# Substitutions in a minibinder for cytidylate kinase

The target is cytidylate kinase from Nitrososphaerota: MLRSVIISGPPAIGKTTIAKGLANELGLKYLSGGDVLKEMAKDQGFNTDRDDFWDTEAGMSFLNIRKRNPEFDKQVDERLKKIFLNDNVIITSYTLPWLVRDGVKIWLSGSQEASAKRMTIRDHISIESAIEIVKKRYEENKMLYKKLYGFNFGDDLSVFDTVIDTDGLGPDQVLEQAKKAVRNFYDSKTTSRS

The starting minibinder is: MVPLRFVDGEGNPLSLEEALYGIENPSFFDEDEDLNSGEGDEIVVSEEEVERIVRRLRRNPELRVRRFREEGEVWVSIRRRR

Backbone model:
């Protein structure tokens, strides 16, 4: 039985925190997009053993290769899909929920204002700027994924097994809802064979 | 004039707005993003403007700011010091 889980949601919703918590609770490996990107750089001959790879000349050389290759984003998603379907991982991904049919798919829903508050905030000017940054990033994602794959990111949530409304919830509460959704999914798949 | 791009410590492209926001809010650079989270900004600026931007970012001692020249472009890597 495939046990892999995707956590998706708008930018800055806290996906990584929830995904890492699930991985710990379920005894599964957490895999980030950055991890996949490093593996692709390794395939290109880069030494990616450094923790600071993205803070090196070699890292910038690889990002230039990515920038020049219009199919690169699709290649990243194909690599991630292969891992997701074969290795029982917890991942974060904006796109993969629309690209796969299997596994547990969870969307974290929330307002852009709540997302901005989850970032460290020092004053009102910073909060207002954070809202605009999150909003711009979200719109850029919608345009990009419509162009690449034809789906309506954030608007068409029918592909998800669970949508968790995070407004007014702390990380522990969101994690508890995510854990329940995953375990209910596992239990439903296990009993279907009897 | 040279192309200028920004990236965080996880390889995520950043816009100029995001890079400047992080000066006052360094924990912004702790937020992990997925692959395909956008392509960031490419801005075409003078070498003098590159120096001004890097100097502004480096005024915050919580940030590690590195500059790289790669294939006629300038990349600026920004991450929170640990």
């Amino acid at each position: 039985m495939l046990r892999s889980v995707i956590i998706s949601g708008p930018p800055a919703i806290g996906k990584t925190t929830i995904a890492k918590g699930l991985a710990n609770e379920l005894g599964l490996k957490y895999l980030s997009g950055g991890d996949v990107l490093k593996e692709m750089a390794k395939d290109q001959g880069f030494n990616t053993d450094r923790d600071d790879f993205w803070d090196t000349e070699a890292g910038m050389s690889f990002l230039n290769i990515r920038k020049r290759n219009p199919e690169f984003d699709k290649q990243v998603d194909e690599r991630l899909k292969k891992i997701f379907l074969n290795d029982n991982v917890i991942i974060t991904s904006y796109t993969l929920p629309w690209l796969v049919r299997d596994g547990v798919k969870i969307w974290l829903s929330g307002s852009q204002e709540a997302s901005a508050k989850r970032m460290t905030i020092r004053d009102h000017i910073s909060i207002e700027s954070a809202i605009e940054i999150v909003k711009k990033r979200y719109e850029e994602n919608k345009m990009l994924y419509k162009k690449l794959y034809g789906f309506n990111f954030g608007d068409d949530l029918s592909v998800f097994d669970t949508v968790i409304d995070t407004d007014g919830l702390g990380p522990d509460q969101v994690l508890e809802q995510a854990k329940k959704a995953v375990r209910n999914f596992y239990d439903s798949k296990t009993t279907s064979r009897s | 004039m040279v192309p200028l791009r920004f990236v965080d410590g996880e390889g995520n492209p950043l816009s100029l707005e995001e890079a400047l926001y992080g000066i006052e809010n360094p924990s912004f650079f702790d937020e992990d993003e997925d692959l395909n989270s956008g392509e960031g900004d490419e801005i075409v600026v003078s070498e003098e403007e590159v120096e001004r931007i890097v100097r502004r970012l480096r005024r915050n001692p919580e940030l590690r700011v590195r500059r790289f020249r790669e294939e006629g472009e300038v990349w600026v890597s920004i991450r929170r010091r640990r």

All structures and outcomes described here are computed predictions, and none has been measured in an experiment.

## Trial 1: R5N

Problem: What happens when R5N puts a neutral amide in the binder's first strand?

Solution: Predicted affinity is higher than for the starting design. R5 lies against the target's K67, bringing like charges together, whereas N5 hydrogen-bonds to that lysine. Trading repulsion for a polar contact probably explains the gain. This variant becomes the reference, the design that later trials build on and are compared with.

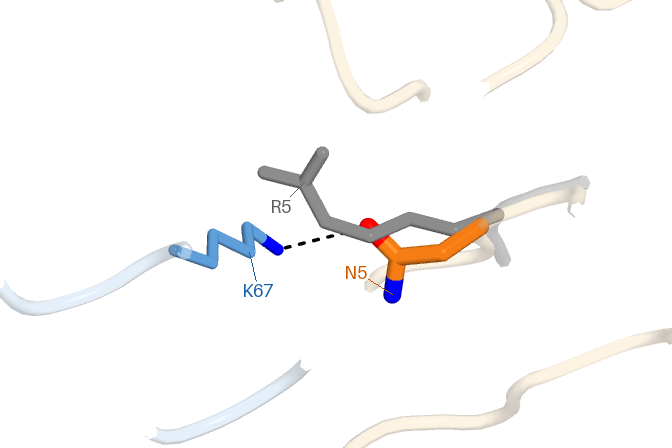
R5N beside target K67, with the old side chain gray, the new one orange and the target blue. The close-ups each come from a single predicted structure, whose polar contacts are dashed; the text counts only contacts that most of the models share.

## Trial 2: E17Q

Problem: How does the binder respond to E17Q in its first helix?

Solution: Predicted affinity is about the same. E17 forms a salt bridge with target K136, while Q17 rests against target I133. The bridge seems dispensable, or the new contact compensates. The reference keeps E17.

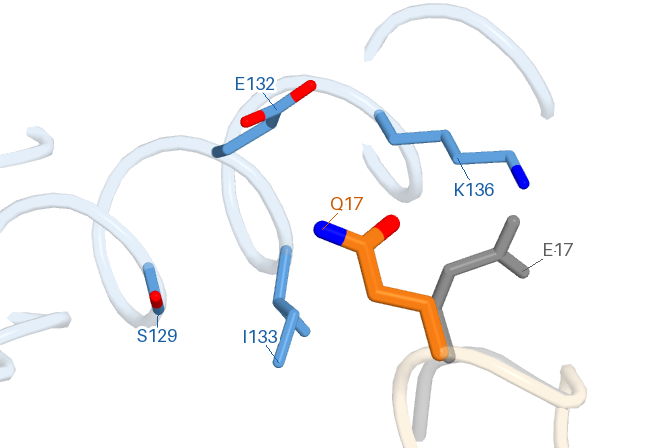
E17Q with target S129, E132, I133 and K136.

## Trial 3: P3Q+R69E+E73N

Problem: What follows from P3Q+R69E+E73N in the binder's strands?

Solution: Predicted affinity is lower, so the reference stands. Binder positions 3 and 69 have little contact before or after. E73, however, forms salt bridges with target K67 and R68, which N73 only grazes. Losing this charge pairing is the likeliest cause, though the trial does not isolate it.

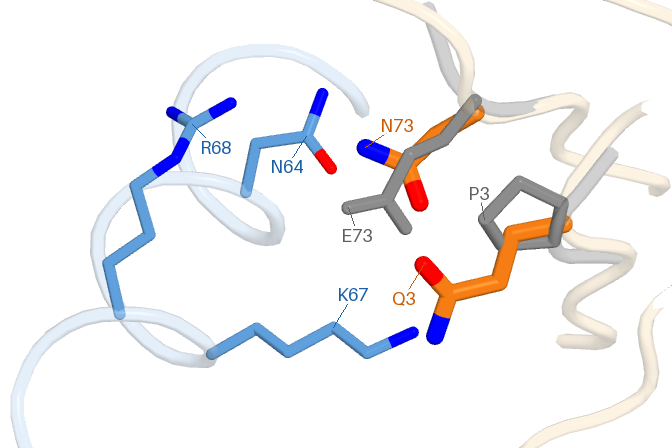
E73N and P3Q with target N64, K67 and R68.

## Trial 4: L35G+F68Y+E71D

Problem: How does L35G+F68Y+E71D, spanning binder loops and the third strand, fare?

Solution: The variant has lower predicted affinity and is set aside. Glycine gives up L35's hydrophobic packing against target V36, L37 and L80, and the shorter D71 loses E71's salt bridge to target R68. Y68 adds hydrogen bonds to the backbone of target D55 and T56, but the loop losses may outweigh them.

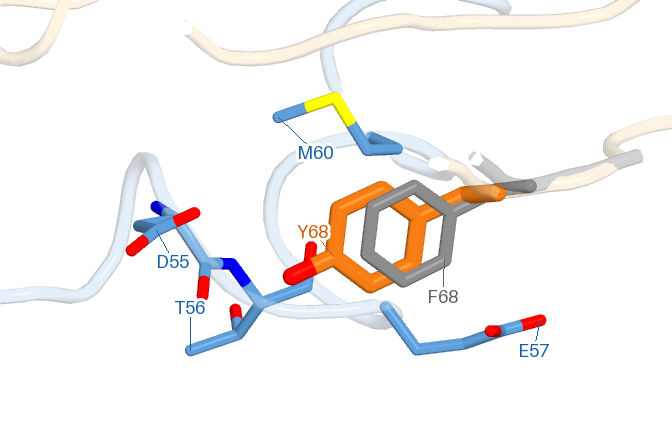
F68Y with target D55, T56, E57 and M60.

## Trial 5: F68S+E71W+S77I

Problem: What does F68S+E71W+S77I do across the binder's last two strands and their connecting loop?

Solution: Predicted affinity is much lower, and the reference is kept. F68 covers target D55, T56, E57 and M60, whereas little S68 scarcely reaches M60. W71 and I77 find packing partners but give up, respectively, the salt bridge to target R68 and the hydrogen bond to target D55. Any of these losses could contribute.

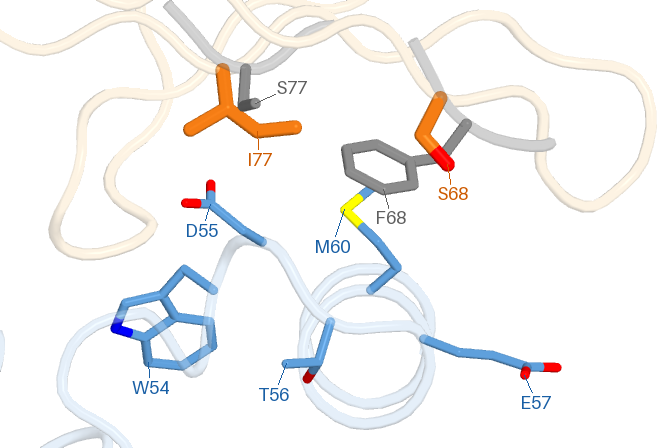
F68S and S77I with target W54, D55, T56, E57 and M60.

## Trial 6: E39V

Problem: What is the effect of E39V, which makes a binder loop residue hydrophobic?

Solution: Predicted affinity is essentially unchanged. Neither side chain keeps a stable contact with the target, which fits that result. The reference stays as it is.

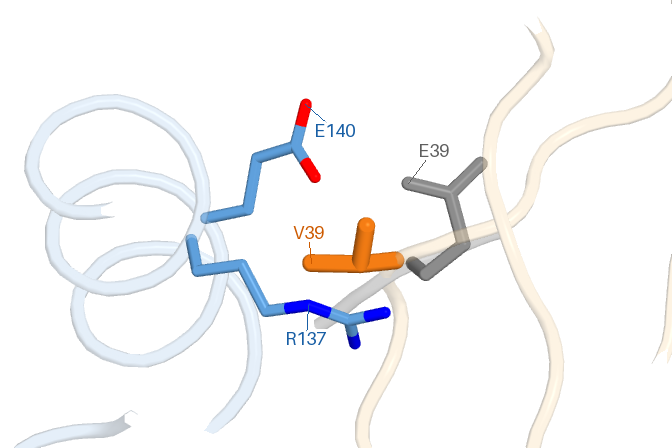
E39V with target R137 and E140.

## Trial 7: E18S+E33D+E70R

Problem: What happens when E18S+E33D+E70R replaces glutamates in the binder's first helix, long loop and third strand?

Solution: The result is much lower predicted affinity, and nothing is carried forward. S18 loses E18's salt bridge to target R137. D33 pairs with R137, but abandons E33's bonds to target K15 and the A12 backbone. R70 gains a salt bridge to target E57. New charge pairs apparently cannot stand in for the original ones, though the individual effects remain unresolved.

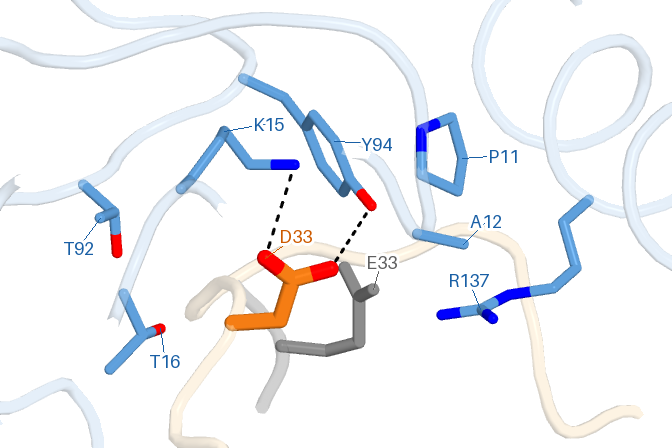
E33D with target A12, K15, Y94 and R137.

## Trial 8: S27W+R64H+R69N

Problem: How does S27W+R64H+R69N, in the binder's second helix and third strand, compare?

Solution: Predicted affinity is lower, leaving the reference in place. S27 hydrogen-bonds to target D123, while bulky W27 leans on target M119 instead. H64 offers target D55 a hydrogen bond where R64 offers a salt bridge. Both changes plausibly cost more than the one at peripheral position 69.

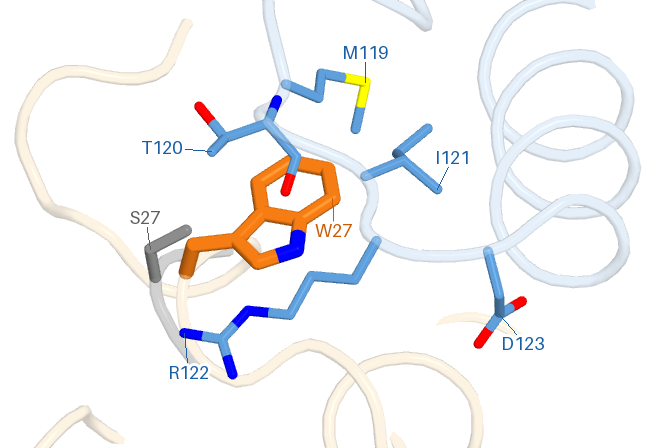
S27W with target M119, R122 and D123.

## Trial 9: E10Y+E39V

Problem: What comes of combining the binder loop substitutions E10Y+E39V?

Solution: Predicted affinity is higher, and this becomes the reference. Y10 keeps the backbone hydrogen bond to target W54, V39 now touches target K67, and binder D34 gains contacts with target S32 and G34. Since E39V alone makes little difference, Y10 or the combination seems responsible, although Y10's own contacts do not show why.

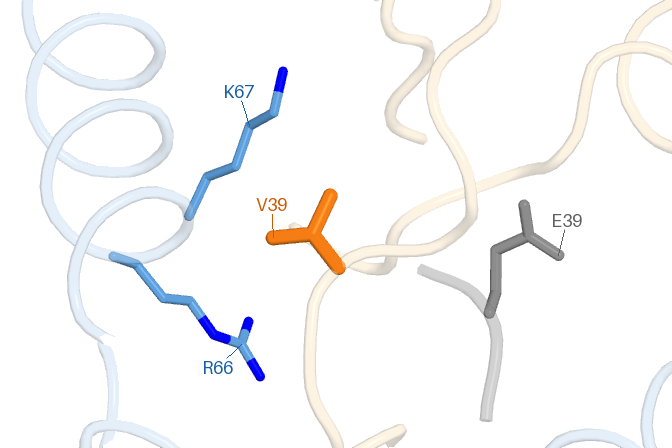
E39V with target R66 and K67, the old binder overlaid on the new pose.

## Trial 10: Y10L+N36R+S37E

Problem: Where does Y10L+N36R+S37E, all in binder loops, lead?

Solution: It leads to lower predicted affinity and is dropped. L10 preserves the backbone bond to target W54. R36 loses N36's hydrogen bonds to target D77 and S93 and approaches the positive target R137, while binder E33 and D34 also lose contacts. Repulsion and a disturbed loop are plausible causes.

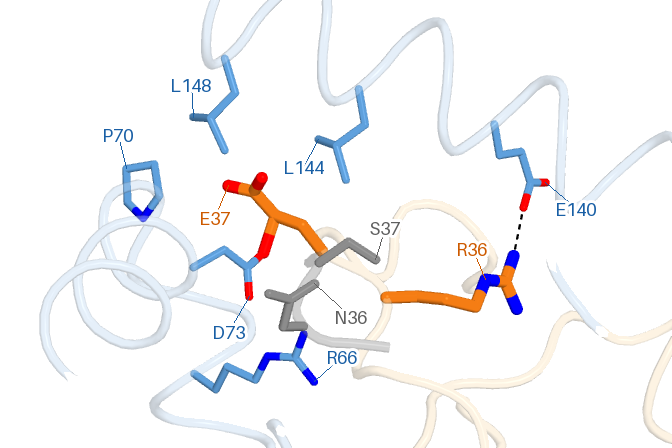
N36R and S37E with target R66, D73 and L148, the old binder overlaid on the new pose.

## Trial 11: Y21F+F28I

Problem: What does Y21F+F28I do in the binder's helices?

Solution: Predicted affinity stays about level, so the reference is unchanged. F21 still lies against target S129, A130 and I133, and I28 still meets target M119. This surface seems to need hydrophobic contact more than a hydroxyl at 21 or a ring at 28.

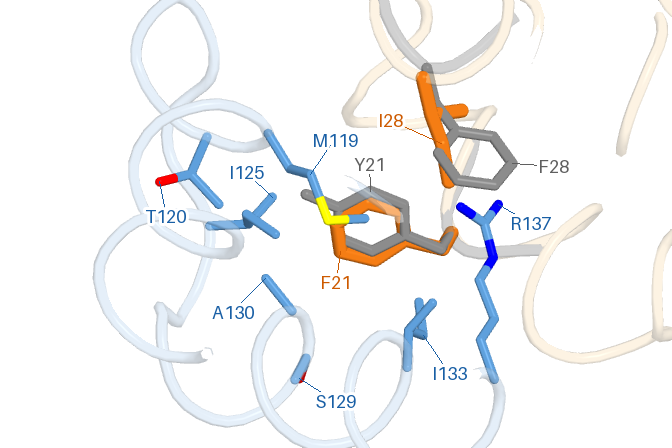
Y21F and F28I with target M119, I125, S129, A130 and I133.

## Trial 12: D34T

Problem: How does the design fare with D34T in its long loop?

Solution: Predicted affinity is lower, and D34 stays. The aspartate hydrogen-bonds to target T92 and the backbone of target G33 and G34. T34 instead lies against target R137, and binder N36 loses its hydrogen bonds too. Carboxylates readily accept bonds from backbone amides, so this lone substitution suggests that D34 anchors the loop.

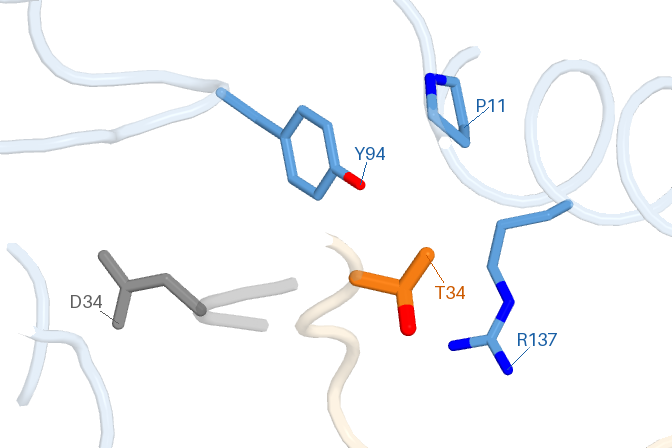
D34T with target P11, Y94 and R137, the old binder overlaid on the new pose.

## Trial 13: N36D+F68H+E70V

Problem: What results from N36D+F68H+E70V in the binder's long loop and third strand?

Solution: The set gives higher predicted affinity and becomes the reference. D36 contacts target Y94 and Y145 and hydrogen-bonds to target T95, despite the nearby charge of target D77. H68 keeps a ring against target M60 and bonds to the target's D55 backbone. V70 preserves packing while removing a like charge near target E57. Each may help, but none is tested alone.

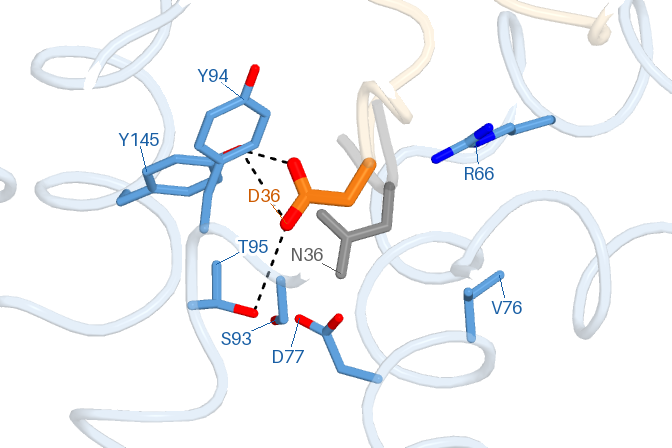
N36D with target R66, D77, Y94, T95 and Y145.

## Trial 14: E73D

Problem: What happens when E73D shortens a side chain in the binder's fourth strand?

Solution: Predicted affinity hardly moves. Either acid forms salt bridges with target K67 and R68, suggesting that charge matters more than length here. The reference keeps E73.

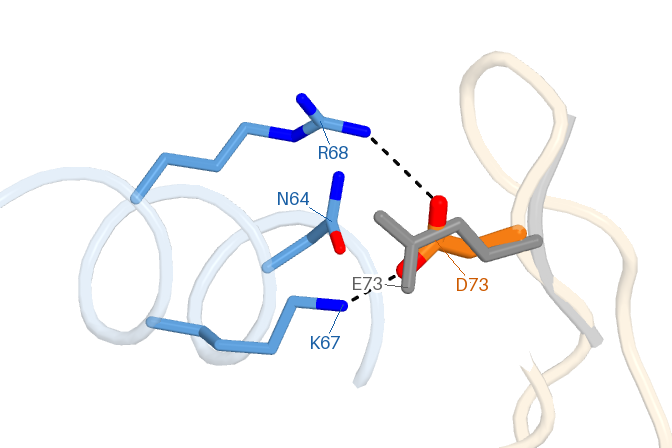
E73D with target N64, K67 and R68.

## Trial 15: E18Y+W75Q

Problem: What is the effect of E18Y+W75Q in the binder's first helix and fourth strand?

Solution: Predicted affinity is much lower, and the reference holds. E18 pairs with target R137, and W75 spreads across target M60, L63, N64 and K67. The variant cannot be placed reliably on the target, so its contacts are unknown. Removing the acid, the broad ring or both may undermine the interface.

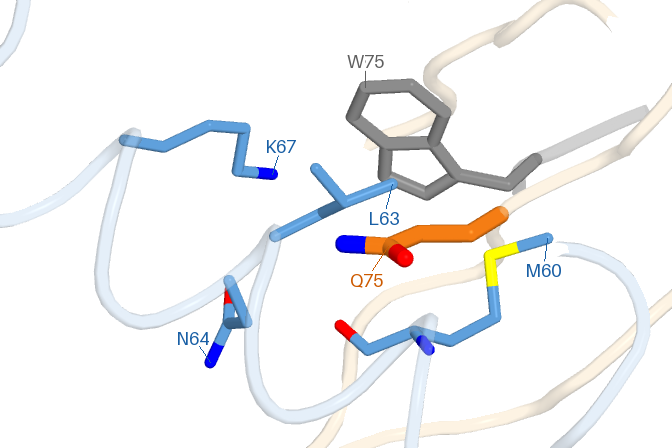
W75Q with target M60, L63, N64 and K67.

## Trial 16: Y21T+F28W+H68W

Problem: How does Y21T+F28W+H68W, in the binder's helices and third strand, turn out?

Solution: This variant has much lower predicted affinity and is not kept. T21 retains target I133 but loses Y21's contacts with target S129 and A130. Both tryptophans keep their predecessors' packing partners, yet binder Y10 and E33 lose backbone bonds to target W54 and K15. Reduced coverage at 21, or added bulk shifting the fit, could be responsible.

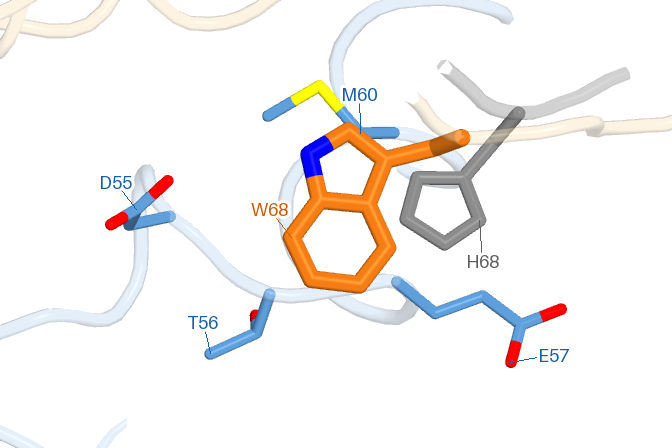
H68W with target D55, T56, E57 and M60.

## The resulting design

The best design carries R5N+E10Y+N36D+E39V+F68H+E70V. Its predicted affinity is much higher than the starting design's, and its interface is modelled with confidence.

Its sequence is: MVPLNFVDGYGNPLSLEEALYGIENPSFFDEDEDLDSGVGDEIVVSEEEVERIVRRLRRNPELRVRRHRVEGEVWVSIRRRR

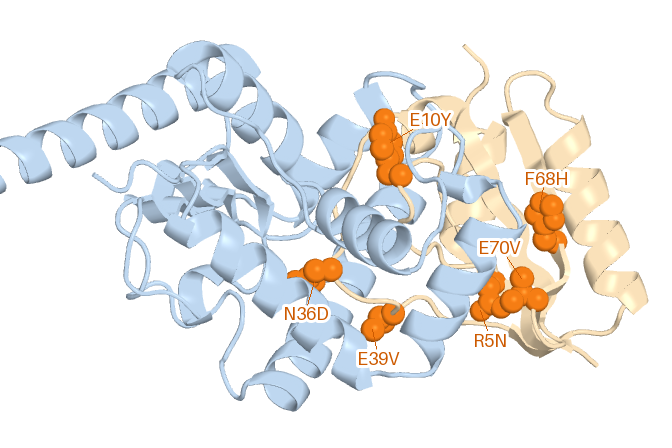
The final complex, with the target pale blue, the binder pale orange and side chains that differ from the start as orange spheres.

## What this target wants from a binder

Along the binder's strands, the predictions favor W75 across the target's M60 helix, with a modest ring at 68 and an uncharged side chain at 70. Polar partners surround this packing: neutral N5 beside target K67, E71 and an acid at 73 facing the target's K67 and R68 patch, and R64 and S77 meeting target D55.

In the long loop, they favor E33, D34 and D36 as hydrogen-bonding partners, with hydrophobic L35 among them. On the binder's helices, they favor E18 opposite target R137, a small polar residue at 27, an aromatic at 21 and a medium to large hydrophobe such as isoleucine or phenylalanine at 28.

The predictions argue against arginine at binder positions 5 or 36, removing the acid at 18, 34 or 73, and sharply shrinking residues 21, 35, 68 or 75. The preferences for N5 and D34 are the best supported, because single substitutions isolate them, while most others are inferred from combined changes.